Q: A phenylalanine on one of the target's helices marks this site, where a hydrophobic patch adjoins a set of loops. The target is a flavodoxin domain-containing protein from unclassified Eubacteriales, and the binder is a 66-residue minibinder.

Target sequence: MKTAIIYASKHGSVKRCVDLLKERMLGQVDSINIHEHPNPDIREYDYLIIGGSIYHNKIQKEIATFCITNSEILITKTLGLFISSALMDINEFKNNFPTKLINICKAKENLGYELYIHDFSILEKIMLNFVPEEYLNNYGIKINKVEKLIYDMGINNI

Starting binder: MSKKAVEIYEGLADVLITARANGNKEVDKAATDLLIEPFLYHQDGGTDFDEFEAYLDEVRELAAAA

Predicted structure:
Amino acid sequence: MKTAIIYASKHGSVKRCVDLLKERMLGQVDSINIHEHPNPDIREYDYLIIGGSIYHNKIQKEIATFCITNSEILITKTLGLFISSALMDINEFKNNFPTKLINICKAKENLGYELYIHDFSILEKIMLNFVPEEYLNNYGIKINKVEKLIYDMGINNI
Amino acid sequence: MSKKAVEIYEGLADVLITARANGNKEVDKAATDLLIEPFLYHQDGGTDFDEFEAYLDEVRELAAAA
Repeated sequence: MKTAIIYASKHGSVKRCVDLLKERMLGQVDSINIHEHPNPDIREYDYLIIGGSIYHNKIQKEIATFCITNSEILITKTLGLFISSALMDINEFKNNFPTKLINICKAKENLGYELYIHDFSILEKIMLNFVPEEYLNNYGIKINKVEKLIYDMGINNI
Repeated sequence: MSKKAVEIYEGLADVLITARANGNKEVDKAATDLLIEPFLYHQDGGTDFDEFEAYLDEVRELAAAA
């Protein structure tokens, strides 16, 4: 059984989500950053997990394009979806993934997000003073949601 | 940091300061929500802030209508 995790991130919250998913799954798991590999061959995988960040109620363009372009093959797979989002909008999946993928997916979860303040510029650190503490304290990557996604996919876990 | 990213952060600061001074909670929330997303975008490796300029203009229109 082969699993691919499709994502678009360099060092951000989505990459952390992918790492947390990957370390909890048994079997062959390939993580594919479509920033680096925009057209991966997914024919060989039995399980696909696809996820990205939401900006202004829209998922990353690379992820949206991948889902549309590959929708016919994706509906033949065991599919899980995730988002990394600061906003809890019940329509985030419907608005950001093709309806056919939503209808057949086995899992869909908002895994949350993290901010890596150490890497921020001086201006970015100053701007954090405008963010209410509850935004910073209430956010984080949700390990229980990571585990729920793996469970709903029917993937053997560690 | 790019010149466009700086302009977006400075524009958000102006909107937030004004909204909070005026007690405009709708604009405050919209600007605060938008502020968090450039952080996430930047740490994910994003370099094209043109879309955030349009989003900031939407918040400015909301502020002007208040």

How do they meet?

A: The binder's first helix lies against target Leu123, Met127 and that phenylalanine, Phe130. Its second helix runs across target Tyr113 and Leu115 to the loop around Ser9, and its third touches target His56. All structures and outcomes here are computed, and none is an experimental measurement. Each step is compared with the parent sequence, the best design so far.

Q: What happens with Ile36Arg in the second helix and Glu58Ala in the third?

A: The pair ranks far lower. In the parent, Ile36 rests against target Tyr113, Val131 and Tyr135, and Glu58 hydrogen-bonds to target His56. The variant cannot be placed reliably. A charge in that hydrophobic patch is a plausible cause, but the two substitutions are not separated.

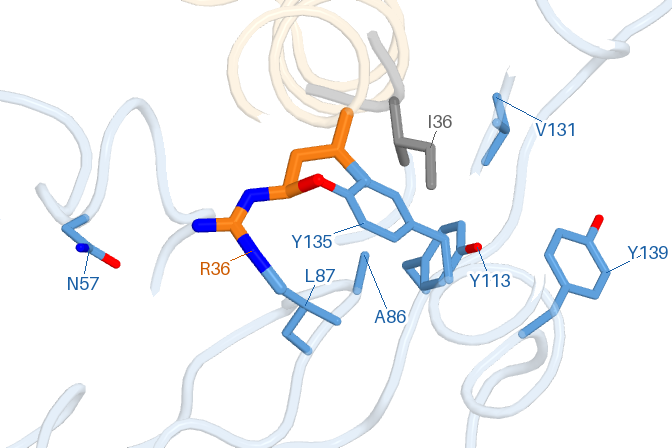
Ile36Arg is shown near target Tyr113, Val131 and Tyr135, with the old side chain gray, the new one orange and target residues blue. Throughout, dashed lines are the polar contacts of just the one model drawn; the description keeps to bonds found in a majority of the models.

Q: And Leu16Asp, in the first helix?

A: It ranks lower. Leucine leans on target Phe130, whereas aspartate finds no lasting partner, and binder Tyr9 loses its hydrogen bond to target Glu124. A carboxylate is probably a poor match for the nonpolar ring.

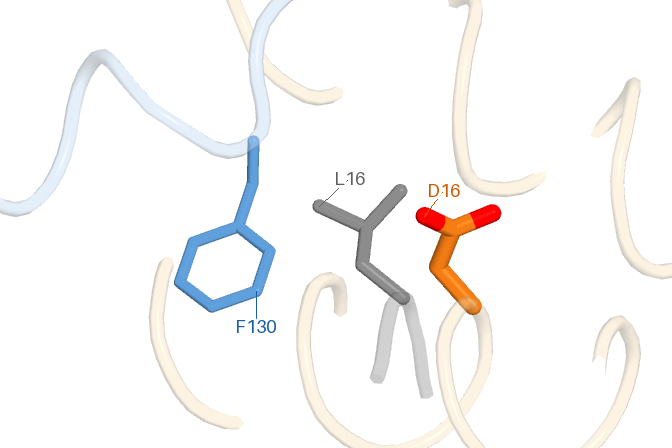
Leu16Asp is shown beside target Phe130.

Q: What does Lys29Asp do in the second helix?

A: It is predicted to weaken binding. Neither residue steadily touches the target, so direct contacts do not explain this. Other contacts shift, including loss of the bond from binder Glu58 to target His56.

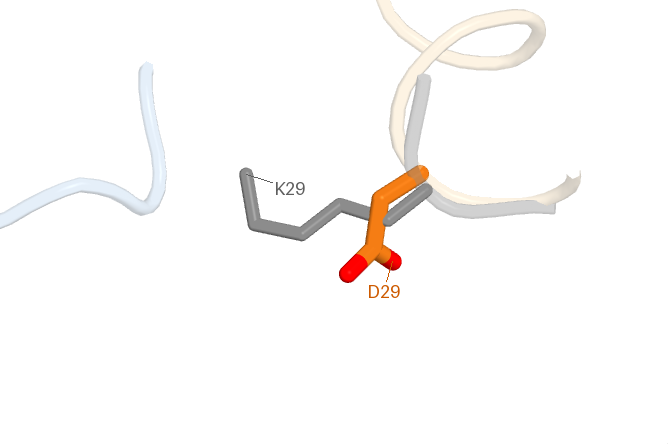
Lys29Asp is shown with the old binder overlaid on the new pose and no target residue close enough to draw.

Q: How about Leu40Ala with His42Leu, further along that helix?

A: Together they rank worse. Leu40 sits against target Tyr113 and Leu115, while alanine only grazes the latter. Leucine at binder position 42 gives up histidine's hydrogen bond to target Glu124. Either loss could matter.

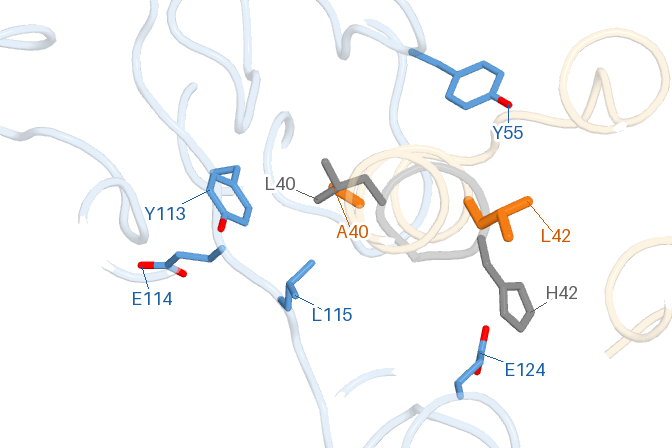
Leu40Ala and His42Leu are shown with target Tyr113, Leu115 and Glu124.

Q: What about Phe39Leu with Leu40Arg, in the same stretch?

A: This step ranks far higher and becomes the parent sequence. Leu39 keeps phenylalanine's contacts with target Phe120, Glu124 and Leu128, though not Met127. Arg40 leaves target Leu115, lies along Tyr55, Ser85, Ala86 and Tyr113, and hydrogen-bonds to the backbone of target Ile54 and Ser84. Its long stem and polar tip seem to suit that space, but neither substitution can take the credit alone.

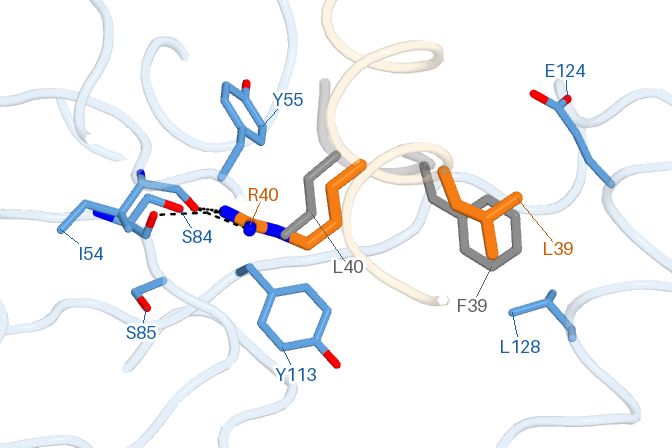
Phe39Leu and Leu40Arg are shown with target Ile54, Ser84, Tyr113, Glu124 and Leu128.

Q: How does Ile17Val fare in the first helix?

A: The ranking is essentially unchanged, and the parent stays. Both side chains touch target Phe130, so isoleucine's extra carbon appears dispensable.

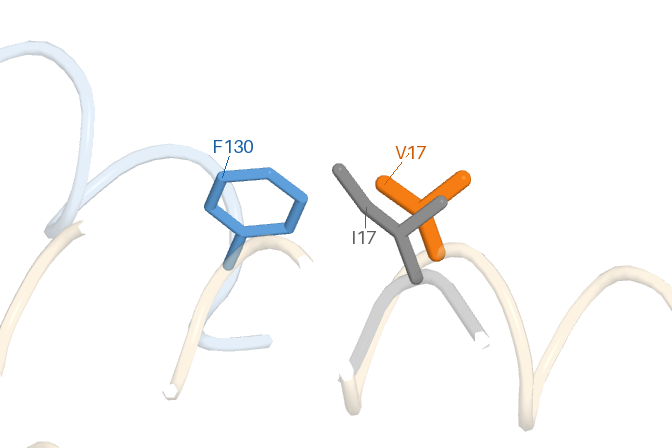
Ile17Val is shown beside target Phe130.

Q: And Arg40Ala, back in the second helix?

A: Alanine ranks lower. It still touches target Tyr113 but loses arginine's other packing and its bonds to the backbone of target Ile54 and Ser84. A methyl group is probably too small for this space.

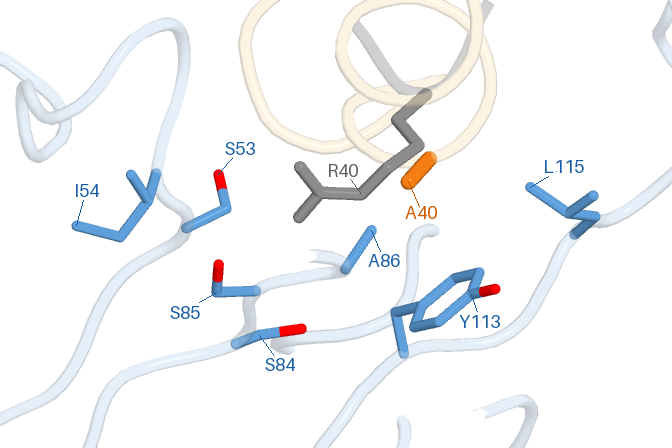
Arg40Ala is shown with target Ile54, Ser84 and Tyr113.

Q: What comes of Arg20Leu in the first helix with His42Phe in the second?

A: The result ranks far worse, with no dependable bound arrangement. The parent's Arg20 hydrogen-bonds to the backbone of target Phe130, and its His42 to target Glu124. Neither new side chain can make such bonds, which may explain the drop.

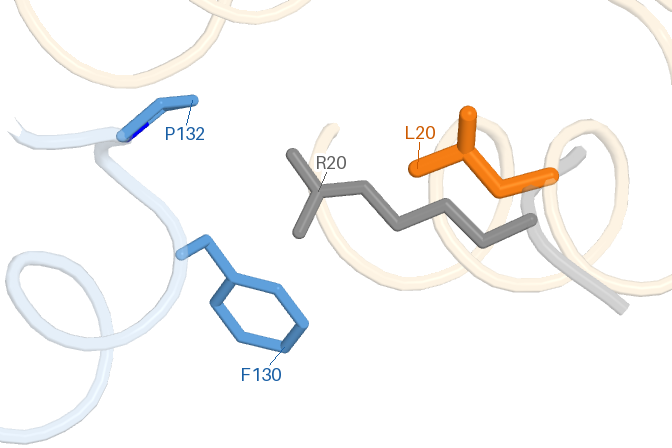
Arg20Leu is overlaid on the parent pose near target Phe130 and Pro132.

Q: What about Arg20Trp alone?

A: It also ranks far worse, and its placement is uncertain. This isolates binder position 20 and suggests that a rigid ring cannot replace arginine's flexible reach to the backbone of target Phe130.

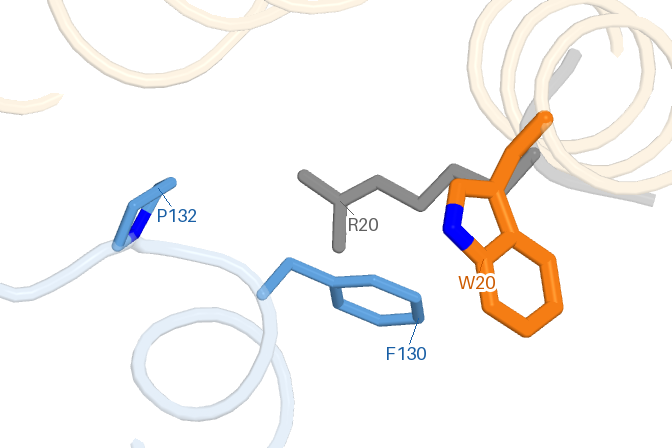
Arg20Trp is overlaid on the parent pose near target Phe130 and Pro132.

Q: And Leu16Ile in the first helix with His42Leu in the second?

A: Binding is predicted to weaken. Isoleucine preserves the contact with target Phe130, but Leu42 only brushes target Glu124, which loses its hydrogen bonds from both binder His42 and Tyr9. That makes position 42 the likelier cause, without proving it.

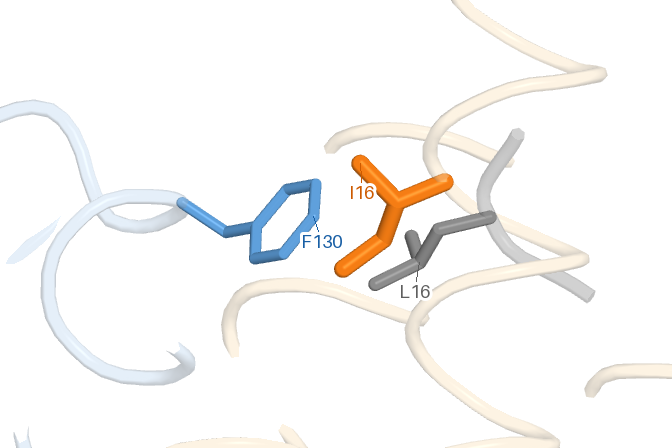
Leu16Ile is shown beside target Phe130.

Q: What does the charge reversal Glu37Lys do in the second helix?

A: It ranks far lower. Glutamate lies against target His56 and hydrogen-bonds to its backbone, while lysine merely skims target Tyr55 and Asn57. The loop probably needs an acceptor here, which lysine's side chain cannot supply.

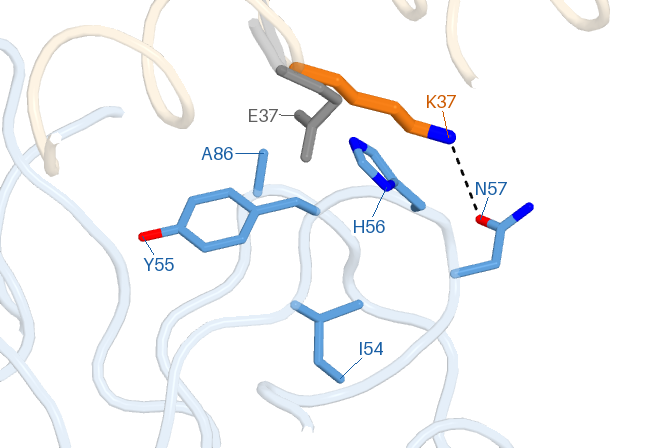
Glu37Lys is shown with target Tyr55, His56 and Asn57.

Q: And Leu34Phe, a turn earlier?

A: That ranks worse. Leucine touches target His56 in this parent, but phenylalanine keeps no consistent contact. The larger ring may fit this spot less easily.

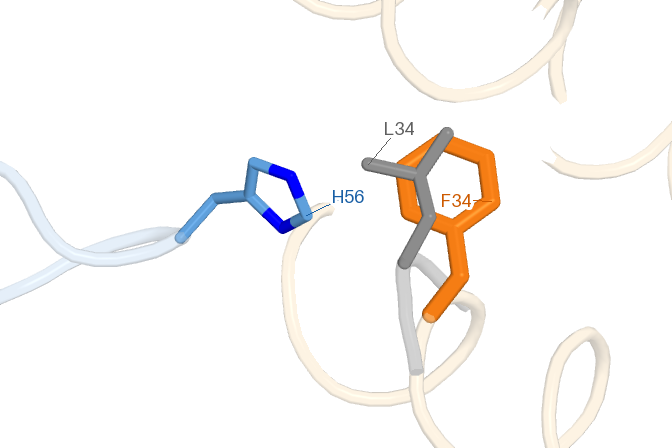
Leu34Phe is shown near target His56.

Q: How do Ile36Met and Arg40Leu fare in that helix?

A: They rank better, giving a new parent sequence. Ile36 touches only target Leu115 in the outgoing parent, while methionine also reaches Ala86, Tyr113, Val131 and Tyr135. Leu40 trades arginine's backbone bonds for packing against target Tyr113 and Leu115, and binder Asp44 regains a hydrogen bond to target Ser9. Flexible methionine may fill the patch more fully, though its effect is not isolated. Arg40 is evidently not essential.

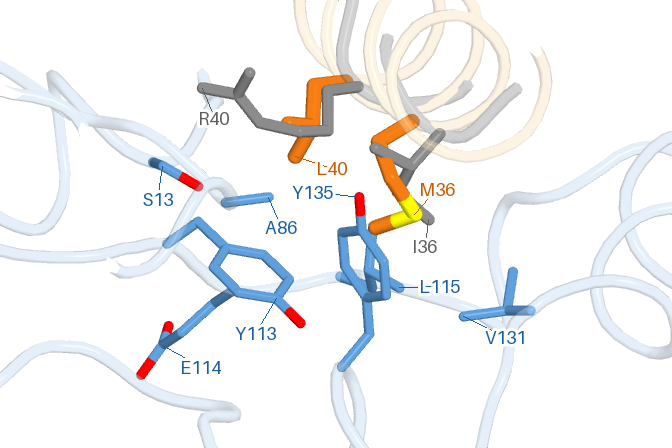
Ile36Met and Arg40Leu are shown with target Ala86, Tyr113, Leu115, Val131 and Tyr135.

Q: What about Glu37Leu, with Tyr55Trp in the binder's third helix?

A: This pair is predicted to weaken binding greatly. Leu37 touches target Tyr55 and His56 but lacks glutamate's backbone bond, while tryptophan meets target His56 as tyrosine does. Binder Asp44 also loses bonds to the backbone of target Lys10 and His11. Losing Glu37 fits the lysine result, although tryptophan may contribute.

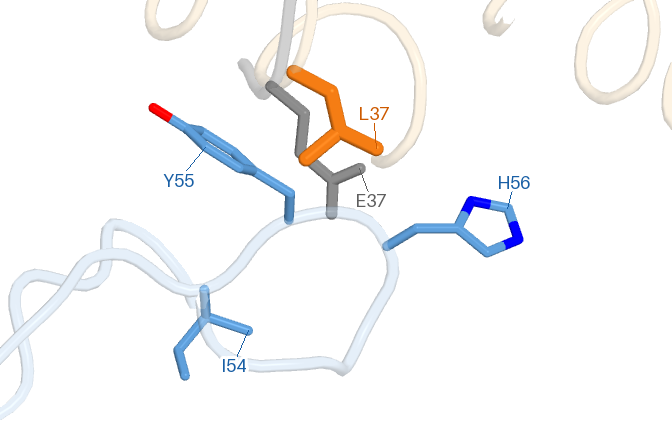
Glu37Leu is shown with target Ile54, Tyr55 and His56.

Q: And His42Lys in the second helix?

A: It ranks far lower, even though a salt bridge to target Glu124 replaces histidine's hydrogen bond. Binder Gln43 and Asp44 lose bonds to the target's Lys10 and His11 loop, so the new pairing may come at its neighbours' expense.

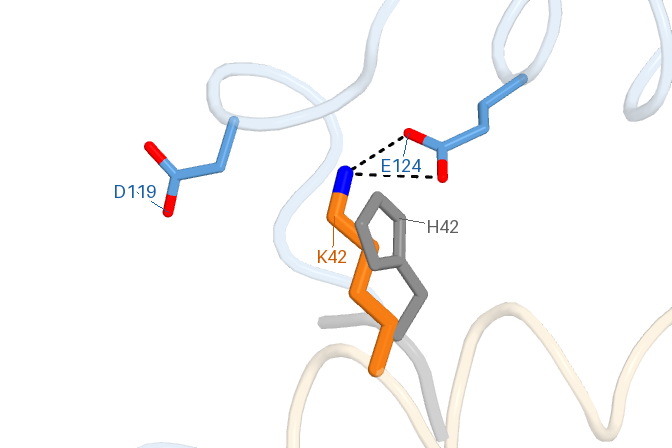
His42Lys is shown with target Asp119 and Glu124.

Q: What follows from Tyr9Lys in the first helix with Leu39Phe in the second?

A: The design ranks far worse and has no trustworthy pose. The parent's Tyr9 covers target Leu123 and Met127 and bonds to Glu124, while its Leu39 touches target Phe120 and Glu124. The starting binder docks with Phe39, so losing tyrosine is the stronger suspect.

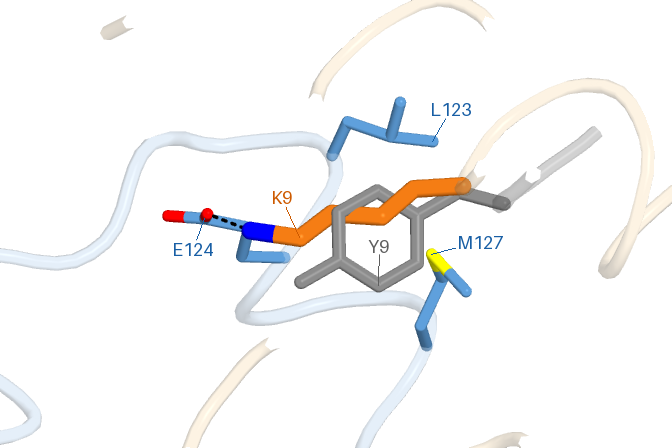
Tyr9Lys is shown with target Leu123, Glu124 and Met127.

Q: And Pro38Val, within the second helix?

A: It ranks higher and is carried forward. Neither residue holds a contact with the target, so the effect seems indirect. Valine restores the backbone amide hydrogen that proline lacks and may let the helix settle differently. Binder Phe52 now meets target Tyr55.

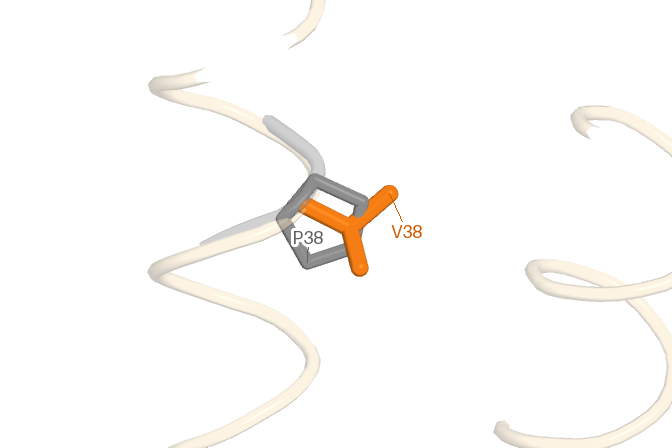
Pro38Val is shown with no target residue close enough to draw.

Q: Which design ranks best overall?

A: The one carrying Ile36Met, Pro38Val and Phe39Leu, with position 40 back at leucine. It ranks far higher than the start, and its interface is predicted with confidence.

Final binder: MSKKAVEIYEGLADVLITARANGNKEVDKAATDLLMEVLLYHQDGGTDFDEFEAYLDEVRELAAAA

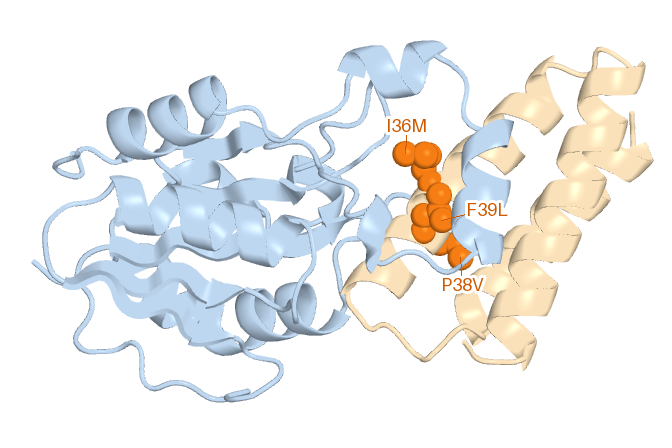
The final complex is shown with the target pale blue, the binder pale orange and side chains that differ from the start as orange spheres.

Q: What does this target want from a binder?

A: The predictions favor a hydrophobic centre: binder Met36 and Leu40 around target Tyr113, Leu39 against target Phe120, and aliphatic residues at 16 and 17 against target Phe130. Position 40 accommodates leucine or arginine, and valine is preferred to proline at 38.

Around that centre they favor specific hydrogen bonds: binder Arg20 to the backbone of target Phe130, Glu37 to the backbone of target His56, and Tyr9 and His42 to target Glu124. Binder Gln43 and Asp44 hold the target loop around His11, though neither is substituted directly.

They disfavor aspartate at binder positions 16 and 29, tryptophan at 20, phenylalanine at 34, alanine at 40 and probably charge at 9 or 36. Lysine at 37 or 42 also ranks poorly, even where it offers a salt bridge.